The target is a YCII-related domain-containing protein from Actinomycetes.

Target sequence: MPFFAVHYTYSEATVPGRDTHRPRHRAWLADQLTAGALVTSGPYTDGSGALLLFRAESAEELRALLADDPFAREQLIDAVRIDEWLPVLGAFTD

Starting antibody Fv, numbered sequentially along each chain: VH: QVQLVQSGAEVKKPGASVKVSCKASGYTSSRDVNHWVRQAPGQGLEWMGYISMKFGETKYHQNFKDRVTMTRDTSISTAYMELSRLRSDDTAVYYCARQEIGSSDYEKKIYWGQGTTVTVSS VL: DIVMSQSPSSLSASVGDRVTITCKSSQSLDDEFGGDDLLAWYQQKPGKSPKLLIYWVSTLKSGVPDRFSGSGSGTDFTLTISSLQPEDFATYYCQQQFEEYTFGQGTKLEIK

Computed backbone of the complex, before any changes:
């Protein structure tokens, strides 16, 4: 099943909204991790966005899933980029 | 309405294995997670592990990882839990619980089966 | 793995009393980025499947009376019943959902 690198872009304008909705966003991420769709995630240390590594059958399926993110529902993400990703060395190469 | 129906009661001898099934009917998402939880007579709830219905990925509690196998058949929305090398202290009610994924933003959805009694005695 | 410890193991109370049950985790349920939002409380009556009362520490499941409330953070969590009713006679379990979904050992609430 393909891997996808998902890049969220944030702005400072959405900091209050993201602070308010972070508990639900975190709960949603934990559910995706438990279900096996999410591999790992974390914010960039400069606050400019986040990286989320997913498994999905297609980018279309993944876009539908990402629409349920509380941050997406509350329009707190300035941009979303989805890149299909192939692990070559290290984890997930087996 | 969503219902989880588990297989019937089992009586087993020490050293045997048991396989319990849990079939969902009604609405379920393709990304459901199926948990297994047991409860010995007069005791508390003990989480055993889960299986992802879509991906088949499992996580087992350390106490069971050597003896439990969780599987699923997505075509009939059924999860299975097999516990091997049974001992008398495995006598318990075994519950399945199906956690719905992808619709939880407004309310967490979890559905419980009726429980399956497994009795291990010589 | 995360061990959940409940206190007390059993409790006798009268209808109308305020009841408090505590739950401690062996490690913080906070992540570095969002807090302790993955703690649930269940109610179980004899012969019945568990019933979810509270999730995300303090969020009431729909249909659960508002006399139930949850609070806490980090390692320390509390379930409160503000005015005990006869139907609240049950065993209560906390469950961490941060890693491996483990339950506390339970608190049996009996009517005095």
């Amino acid at each position: 099943m393909p891997f996808f690198a998902v890049h969220y872009t944030y702005s400072e304008a959405t900091v209050p909204g993201r602070d308010t909705h972070r508990p639900r966003h975190r709960a949603w991420l934990a559910d995706q991790l438990t279900a096996g769709a999410l591999v790992t995630s974390g914010p960039y240390t400069d606050g400019s966005g986040a990286l989320l590594l997913f498994r999905a059958e297609s980018a279309e399926e993944l876009r539908a899933l990402l629409a349920d993110d509380p941050f997406a529902r509350e329009q707190l993400i300035d941009a979303v980029r989805i890149d299909e990703w192939l692990p070559v060395l290290g984890a997930f190469t087996d | 309405q969503v219902q989880l129906v588990q297989s019937g009661a089992e009586v087993k001898k020490p050293g045997a294995s048991v396989k319990v099934s849990c079939k969902a009917s009604g609405y379920t998402s393709s990304r459901d997670v199926n948990h297994w939880v047991r409860q010995a007579p007069g005791q508390g709830l003990e989480w055993m592990g889960y299986i992802s219905m879509k991906f088949g990925e499992t996580k087992y509690h350390q106490n069971f990882k050597d003896r439990v196998t969780m599987t699923r058949d997505t075509s009939i929305s059924t999860a299975y839990m097999e516990l091997s090398r049974l001992r008398s202290d495995d006598t318990a009610v075994y519950y399945c619980a199906r956690q719905e994924i992808g619709s939880s933003d407004y309310e967490k959805k979890i559905y419980w089966g009726q429980g399956t009694t497994v009795t291990v005695s010589s | 793995d995360i061990v959940m410890s409940q206190s007390p193991s059993s409790l006798s109370a009268s209808v109308g009393d305020r009841v408090t049950i505590t739950c401690k985790s062996s490690q913080s349920l906070d992540d570095e980025f969002g807090g302790d939002d993955l703690l649930a409380w269940y109610q179980q009556k004899p012969g019945k499947s568990p019933k979810l009362l509270i999730y995300w520490v303090s969020t009431l499941k729909s249909g659960v009376p508002d006399r139930f409330s949850g609070s806490g953070s980090g390692t320390d969590f509390t379930l409160t019943i503000s005015s005990l009713q006869p139907e609240d006679f049950a065993t209560y379990y906390c469950q961490q959902q941060f890693e491996e979904y483990t339950f506390g050992q339970g608190t049996k609430l009996e009517i005095k």

All structures and binding effects described here were computed, not measured.

## Round 1: Heavy-chain S52D/G102P/S104M

For heavy-chain S52D/G102P/S104M, the predicted outcome was a large loss of affinity. In the starting design, heavy-chain S52 in CDR-H2 sat against target A35 and hydrogen-bonded to its backbone. In CDR-H3, G102 grazed target Q32 and D68, while S104 had no steady contact.

The variant could not be placed reliably on the target. A charge beside the target backbone or a loop stiffened by proline could be responsible. The starting design remained the parent, the base for further mutations.

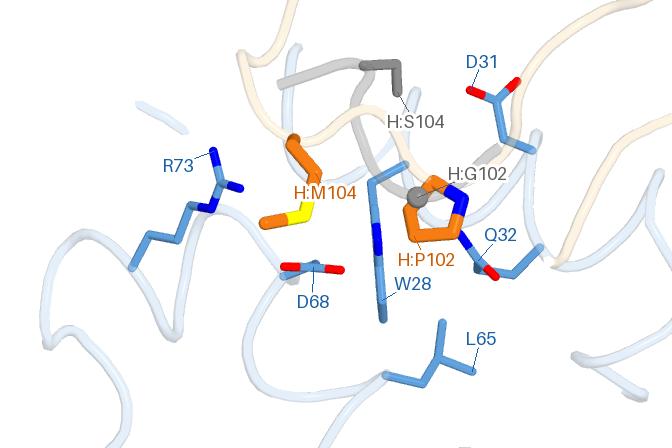
Heavy-chain G102P/S104M laid onto the parent's pose, with old side chains gray, new ones orange, and target W28, D31, Q32, L65, D68 and R73 blue. The close-ups each come from a single predicted structure, whose polar contacts are dashed; only those that persist from model to model count as bonds in the text.

## Round 2: Heavy-chain G102N, light-chain E99G

As a result of heavy-chain G102N and light-chain E99G, predicted affinity rose. Where glycine had hardly reached the target, asparagine hydrogen-bonded to target W28 and Q32 and rested against L65. Elsewhere, light-chain T59 gained a hydrogen bond to target R24, and light-chain D31 lost its salt bridge to target R26.

Light-chain position 99 had no steady contact before or after, so the new amide is the likelier explanation, though it was not tested alone. Both mutations were carried forward.

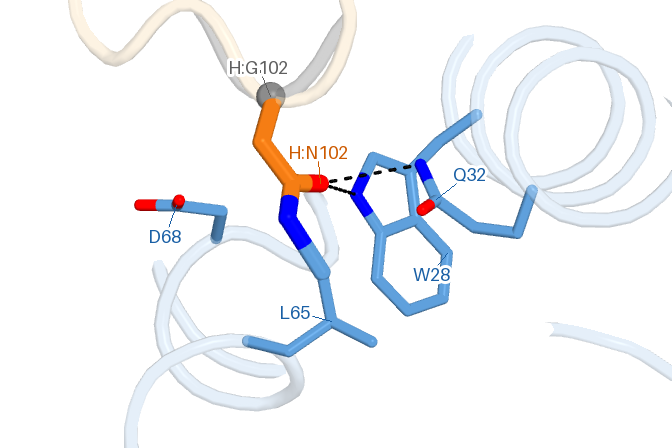
Heavy-chain G102N with target W28, Q32, L65 and D68.

## Round 3: Heavy-chain Y50F, light-chain F33R/T59I

As long as it carried heavy-chain Y50F and light-chain F33R/T59I, the binder was predicted to underperform the parent. Heavy-chain F50 kept the tyrosine's contact with target T34. Light-chain F33 had skimmed target R26 and S41, whereas arginine found no lasting partner.

Light-chain I59 still touched target R24 but lacked the hydroxyl needed for a hydrogen bond. That loss, or a positive charge near target R26, may have hurt. The parent stayed.

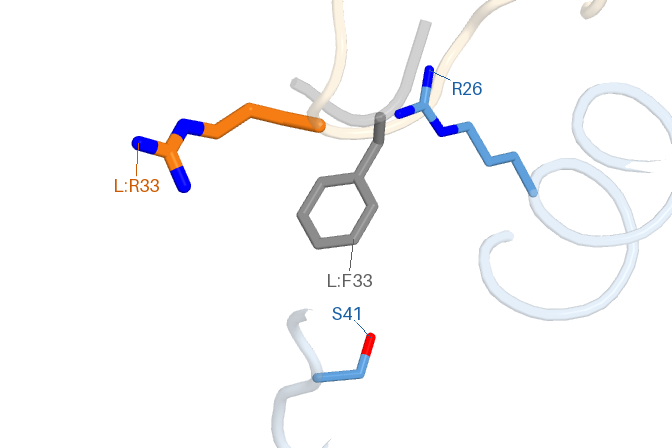
Light-chain F33R with target R26 and S41.

## Round 4: Heavy-chain F55K, light-chain W56L

When heavy-chain F55K and light-chain W56L were modeled, the complex was strongly destabilized. Heavy-chain F55 had covered target M1, A35, G36, A37 and R55, and light-chain W56 had lain against target R24 and A27. No dependable pose emerged, but removing two broad aromatic surfaces plausibly cost much of that packing. Neither mutation was kept.

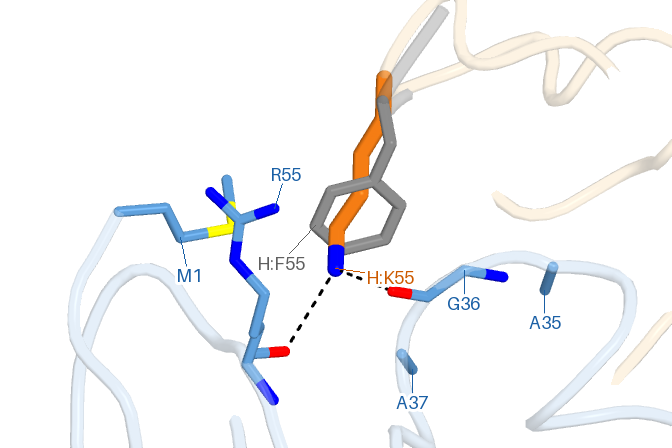
Heavy-chain F55K with target M1, A35, G36, A37 and R55.

## Round 5: Heavy-chain F55E

With heavy-chain F55E, the modeled complex seemed far more loosely bound, and its geometry was uncertain. Glutamate might in principle pair with target R55, but the rest of the patch under the ring was methionine, alanine and glycine. A charged group probably suits this largely nonpolar surface poorly. The parent kept its phenylalanine.

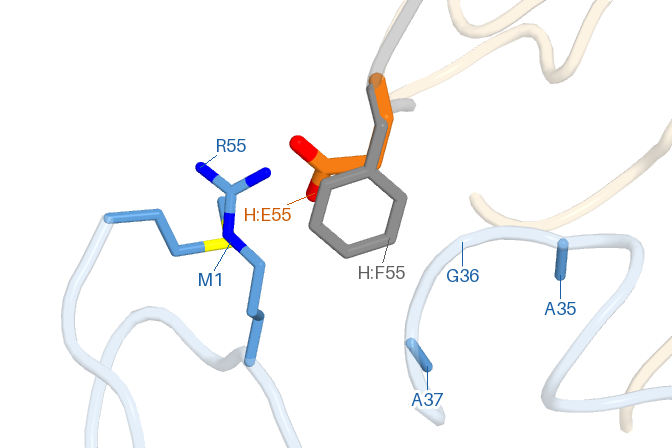
Heavy-chain F55E with target M1, A35, G36, A37 and R55.

## Round 6: Heavy-chain S52T

The heavy-chain S52T variant was a weaker predicted binder than the parent and was dropped. Serine had hydrogen-bonded to the backbone of target A35. Threonine also has a hydroxyl, but its extra methyl may crowd the site or turn that hydroxyl away. Without a trustworthy pose, this remained a guess.

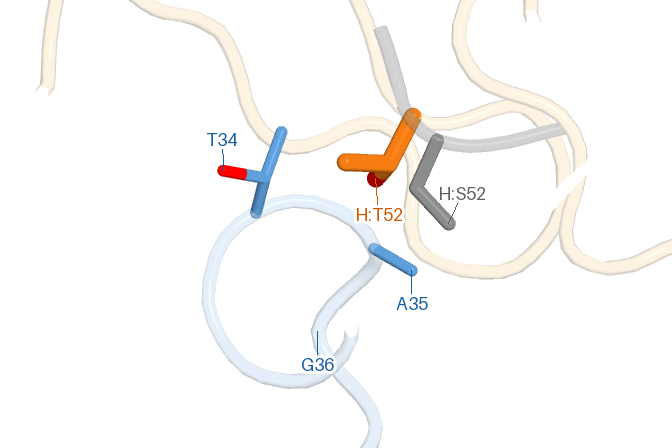
Heavy-chain S52T with target T34, A35 and G36.

## Round 7: Heavy-chain N102Y/K108E

For heavy-chain N102Y/K108E, the prediction was a steep drop in affinity. Heavy-chain N102 had hydrogen-bonded to target W28 and Q32, and heavy-chain K108 had formed a salt bridge with target D31.

The variant had no convincing placement and was discarded. Tyrosine may be too bulky here, and glutamate would be expected to repel target D31, but their effects could not be separated.

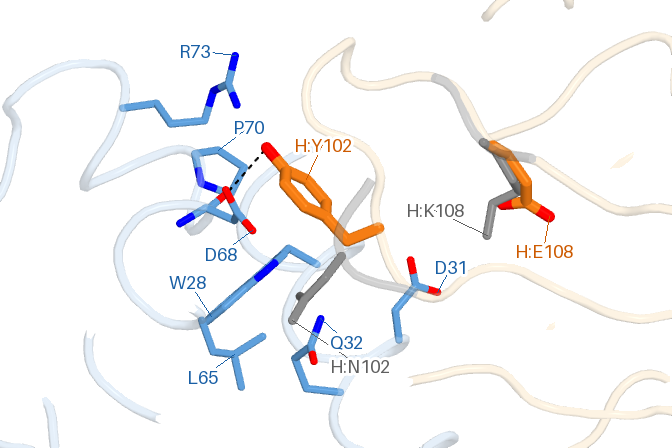
Heavy-chain N102Y/K108E with target W28, D31, Q32, L65 and D68.

## Round 8: Heavy-chain T58I/Y106G, light-chain D37L

Heavy-chain T58I/Y106G and light-chain D37L resulted in a gain of predicted affinity. Light-chain D37 had only brushed target P23, whereas leucine settled against both P23 and R24. Heavy-chain Y106G gave up most of its contact with target R73, and heavy-chain position 58 had no steady contact in either form.

Elsewhere, heavy-chain N102 gained a hydrogen bond to target D68, and light-chain L38 reached target A30. Heavy-chain E57 traded a salt bridge with target R55 for contact with G36. Leucine plausibly suits a proline ring and an arginine's hydrocarbon stem, but the credit belongs to the set. All three mutations entered the parent.

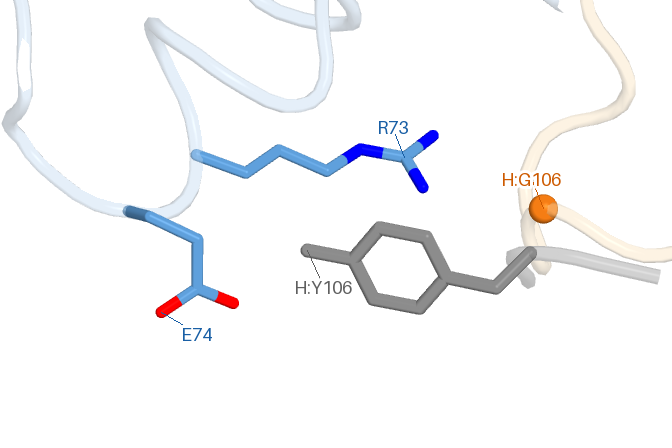
Heavy-chain Y106G with target R73 and E74.

## Round 9: Heavy-chain I101V/G106L, light-chain L38I

With heavy-chain I101V/G106L and light-chain L38I included, the binder was expected to trail the parent. Heavy-chain V101 still met target D31 and A35, and heavy-chain L106 restored packing against target R73. Light-chain I38 kept target A27 but lost A30.

Heavy-chain N102 also lost its hydrogen bonds to target W28 and D68, suggesting that nearby mutations had shifted CDR-H3. The set was dropped.

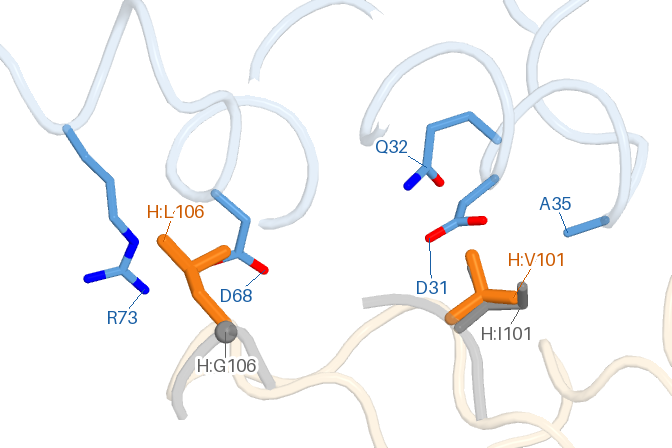
Heavy-chain I101V/G106L with target D31, Q32, A35, D68 and R73.

## Round 10: Light-chain D31K

When light-chain D31K was modeled, the stability of the complex was essentially unaffected. The aspartate's salt bridge to target R26 had reappeared in the parent, and lysine made no steady contact in its place. A bridge that comes and goes may contribute little, perhaps because water competes for both charges. The parent was retained.

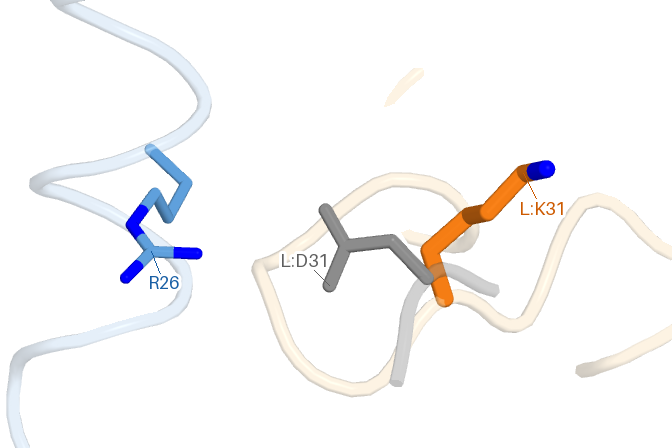
Light-chain D31K with target R26.

## Round 11: Heavy-chain K108R

With heavy-chain K108R, the modeled complex seemed more tightly bound. Arginine preserved the salt bridge to target D31. Along the same loop, heavy-chain I101 gained contact with target Q32, and heavy-chain S103 and S104 made backbone hydrogen bonds to target R73. Light-chain L38 and W56 lost contact with target A30 and A27, respectively.

Arginine's broad guanidinium group may hold the aspartate in a way that seats CDR-H3 better. This variant became the parent.

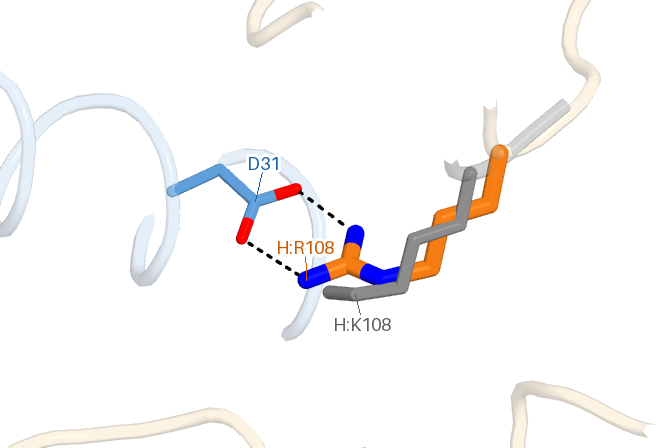
Heavy-chain K108R with target D31.

## Round 12: Heavy-chain S52K/F55Q

The heavy-chain S52K/F55Q variant was predicted to bind far more weakly than the parent and was rejected. It replaced both the serine bonded to target A35 and the ring covering the neighboring patch. No reliable pose was found, but the result fit a need for one small polar residue and one nonpolar surface in CDR-H2.

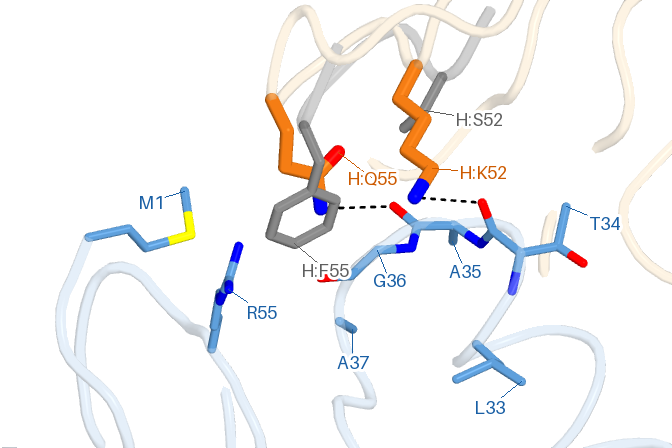
Heavy-chain S52K/F55Q with target M1, T34, A35, G36, A37 and R55.

## Round 13: Heavy-chain N102G/G106Y, light-chain F33G

As long as heavy-chain N102G/G106Y and light-chain F33G were present, predicted binding fell short of the parent's. Glycine at heavy-chain 102 forfeited the hydrogen bonds to target W28 and D68. Heavy-chain Y106 leaned on target R73 again, but heavy-chain S103 lost its bond to that residue. Light-chain position 33 stayed peripheral.

Heavy-chain I101 and light-chain F98 also lost some packing. The restored tyrosine apparently could not offset these losses, and the parent stood.

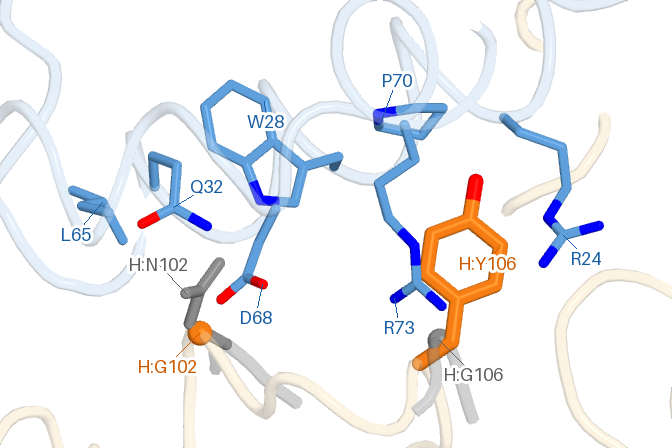
Heavy-chain N102G/G106Y with target W28, Q32, L65, D68 and R73.

## Round 14: Heavy-chain R31S, light-chain E32L/Y101H

For heavy-chain R31S and light-chain E32L/Y101H, the predicted outcome was little change in affinity. Heavy-chain R31S removed a salt bridge to target E61 and packing against L65. Light-chain Y101H lost a hydrogen bond to target T34, and light-chain E32L lost a faint contact with target R26.

Among other shifts, heavy-chain N102 regained its bond to target Q32, and light-chain F33 settled against target R26. These gains may have compensated, but the contacts do not fully explain the tie. The mutations were not kept.

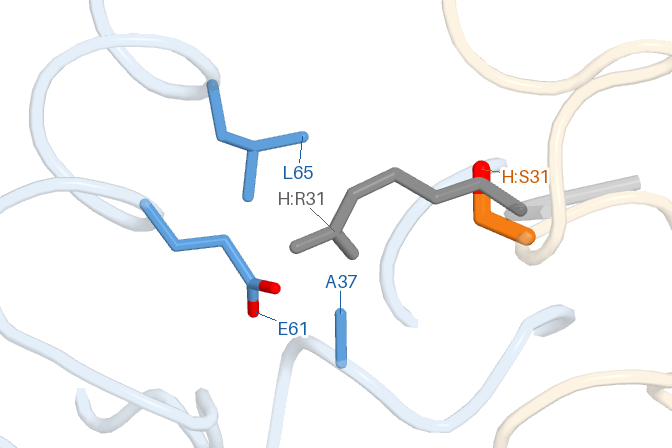
Heavy-chain R31S with target A37, E61 and L65.

## Round 15: Heavy-chain S52T, light-chain E32K

As a result of heavy-chain S52T and light-chain E32K, predicted affinity fell. Threonine touched target A35 but lacked serine's backbone hydrogen bond, and heavy-chain E57, I101 and N102 each lost some packing. Light-chain E32K removed only a glancing contact with target R26. Since S52T had also hurt alone, it was the likelier cause. The parent was unchanged.

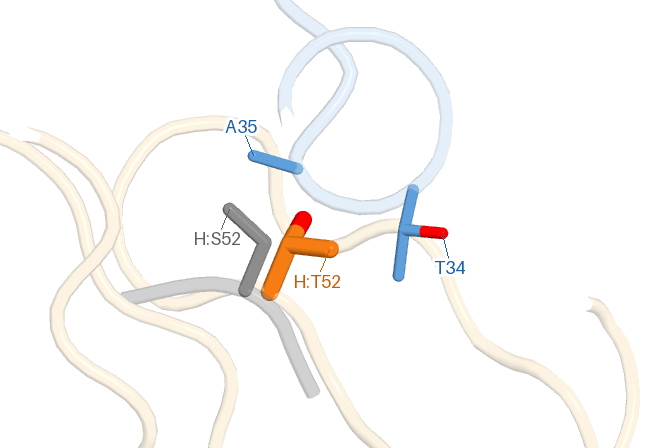
Heavy-chain S52T with target T34 and A35.

## What this target wants

The best design came from round 11. It carried heavy-chain T58I/G102N/Y106G/K108R and light-chain D37L/E99G and was predicted to bind far better than the start, with moderate confidence in its interface.

Final sequence: VH: QVQLVQSGAEVKKPGASVKVSCKASGYTSSRDVNHWVRQAPGQGLEWMGYISMKFGEIKYHQNFKDRVTMTRDTSISTAYMELSRLRSDDTAVYYCARQEINSSDGERKIYWGQGTTVTVSS VL: DIVMSQSPSSLSASVGDRVTITCKSSQSLDDEFGGDLLLAWYQQKPGKSPKLLIYWVSTLKSGVPDRFSGSGSGTDFTLTISSLQPEDFATYYCQQQFGEYTFGQGTKLEIK

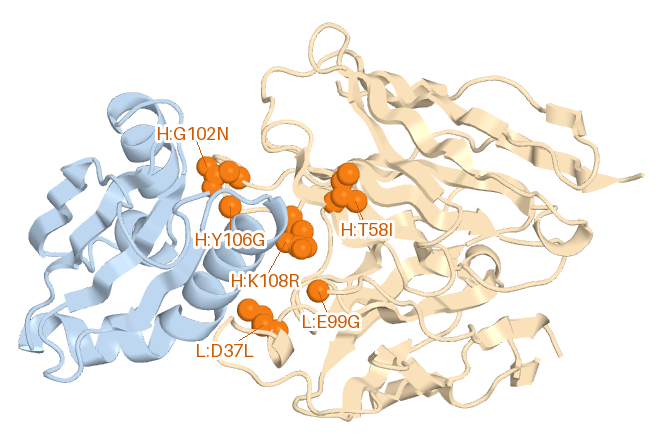
The final complex, with the target pale blue, the binder pale orange and side chains that differ from the start as orange spheres.

The predictions favor a binder that grips the target from P23 to A37. In CDR-H2, they favor a small serine at heavy-chain 52 for the backbone of target A35 and an aromatic ring at 55 for the adjoining nonpolar patch. In CDR-H3, they prefer arginine over lysine at heavy-chain 108, opposite target D31.

Combined mutations also point, less firmly, to an amide at heavy-chain 102 for target W28, Q32 and D68. Around target P23 and R24, they suggest light-chain leucine at 37, tryptophan at 56 and a hydroxyl at 59.

The predictions argue against branching or charge at heavy-chain 52, polar replacements at 55 and probably an acid at 108. The peripheral salt bridge from light-chain D31 appeared dispensable, and extra bulk at heavy-chain 106 did not pay off in variants that lost the hydrogen bonds at 102.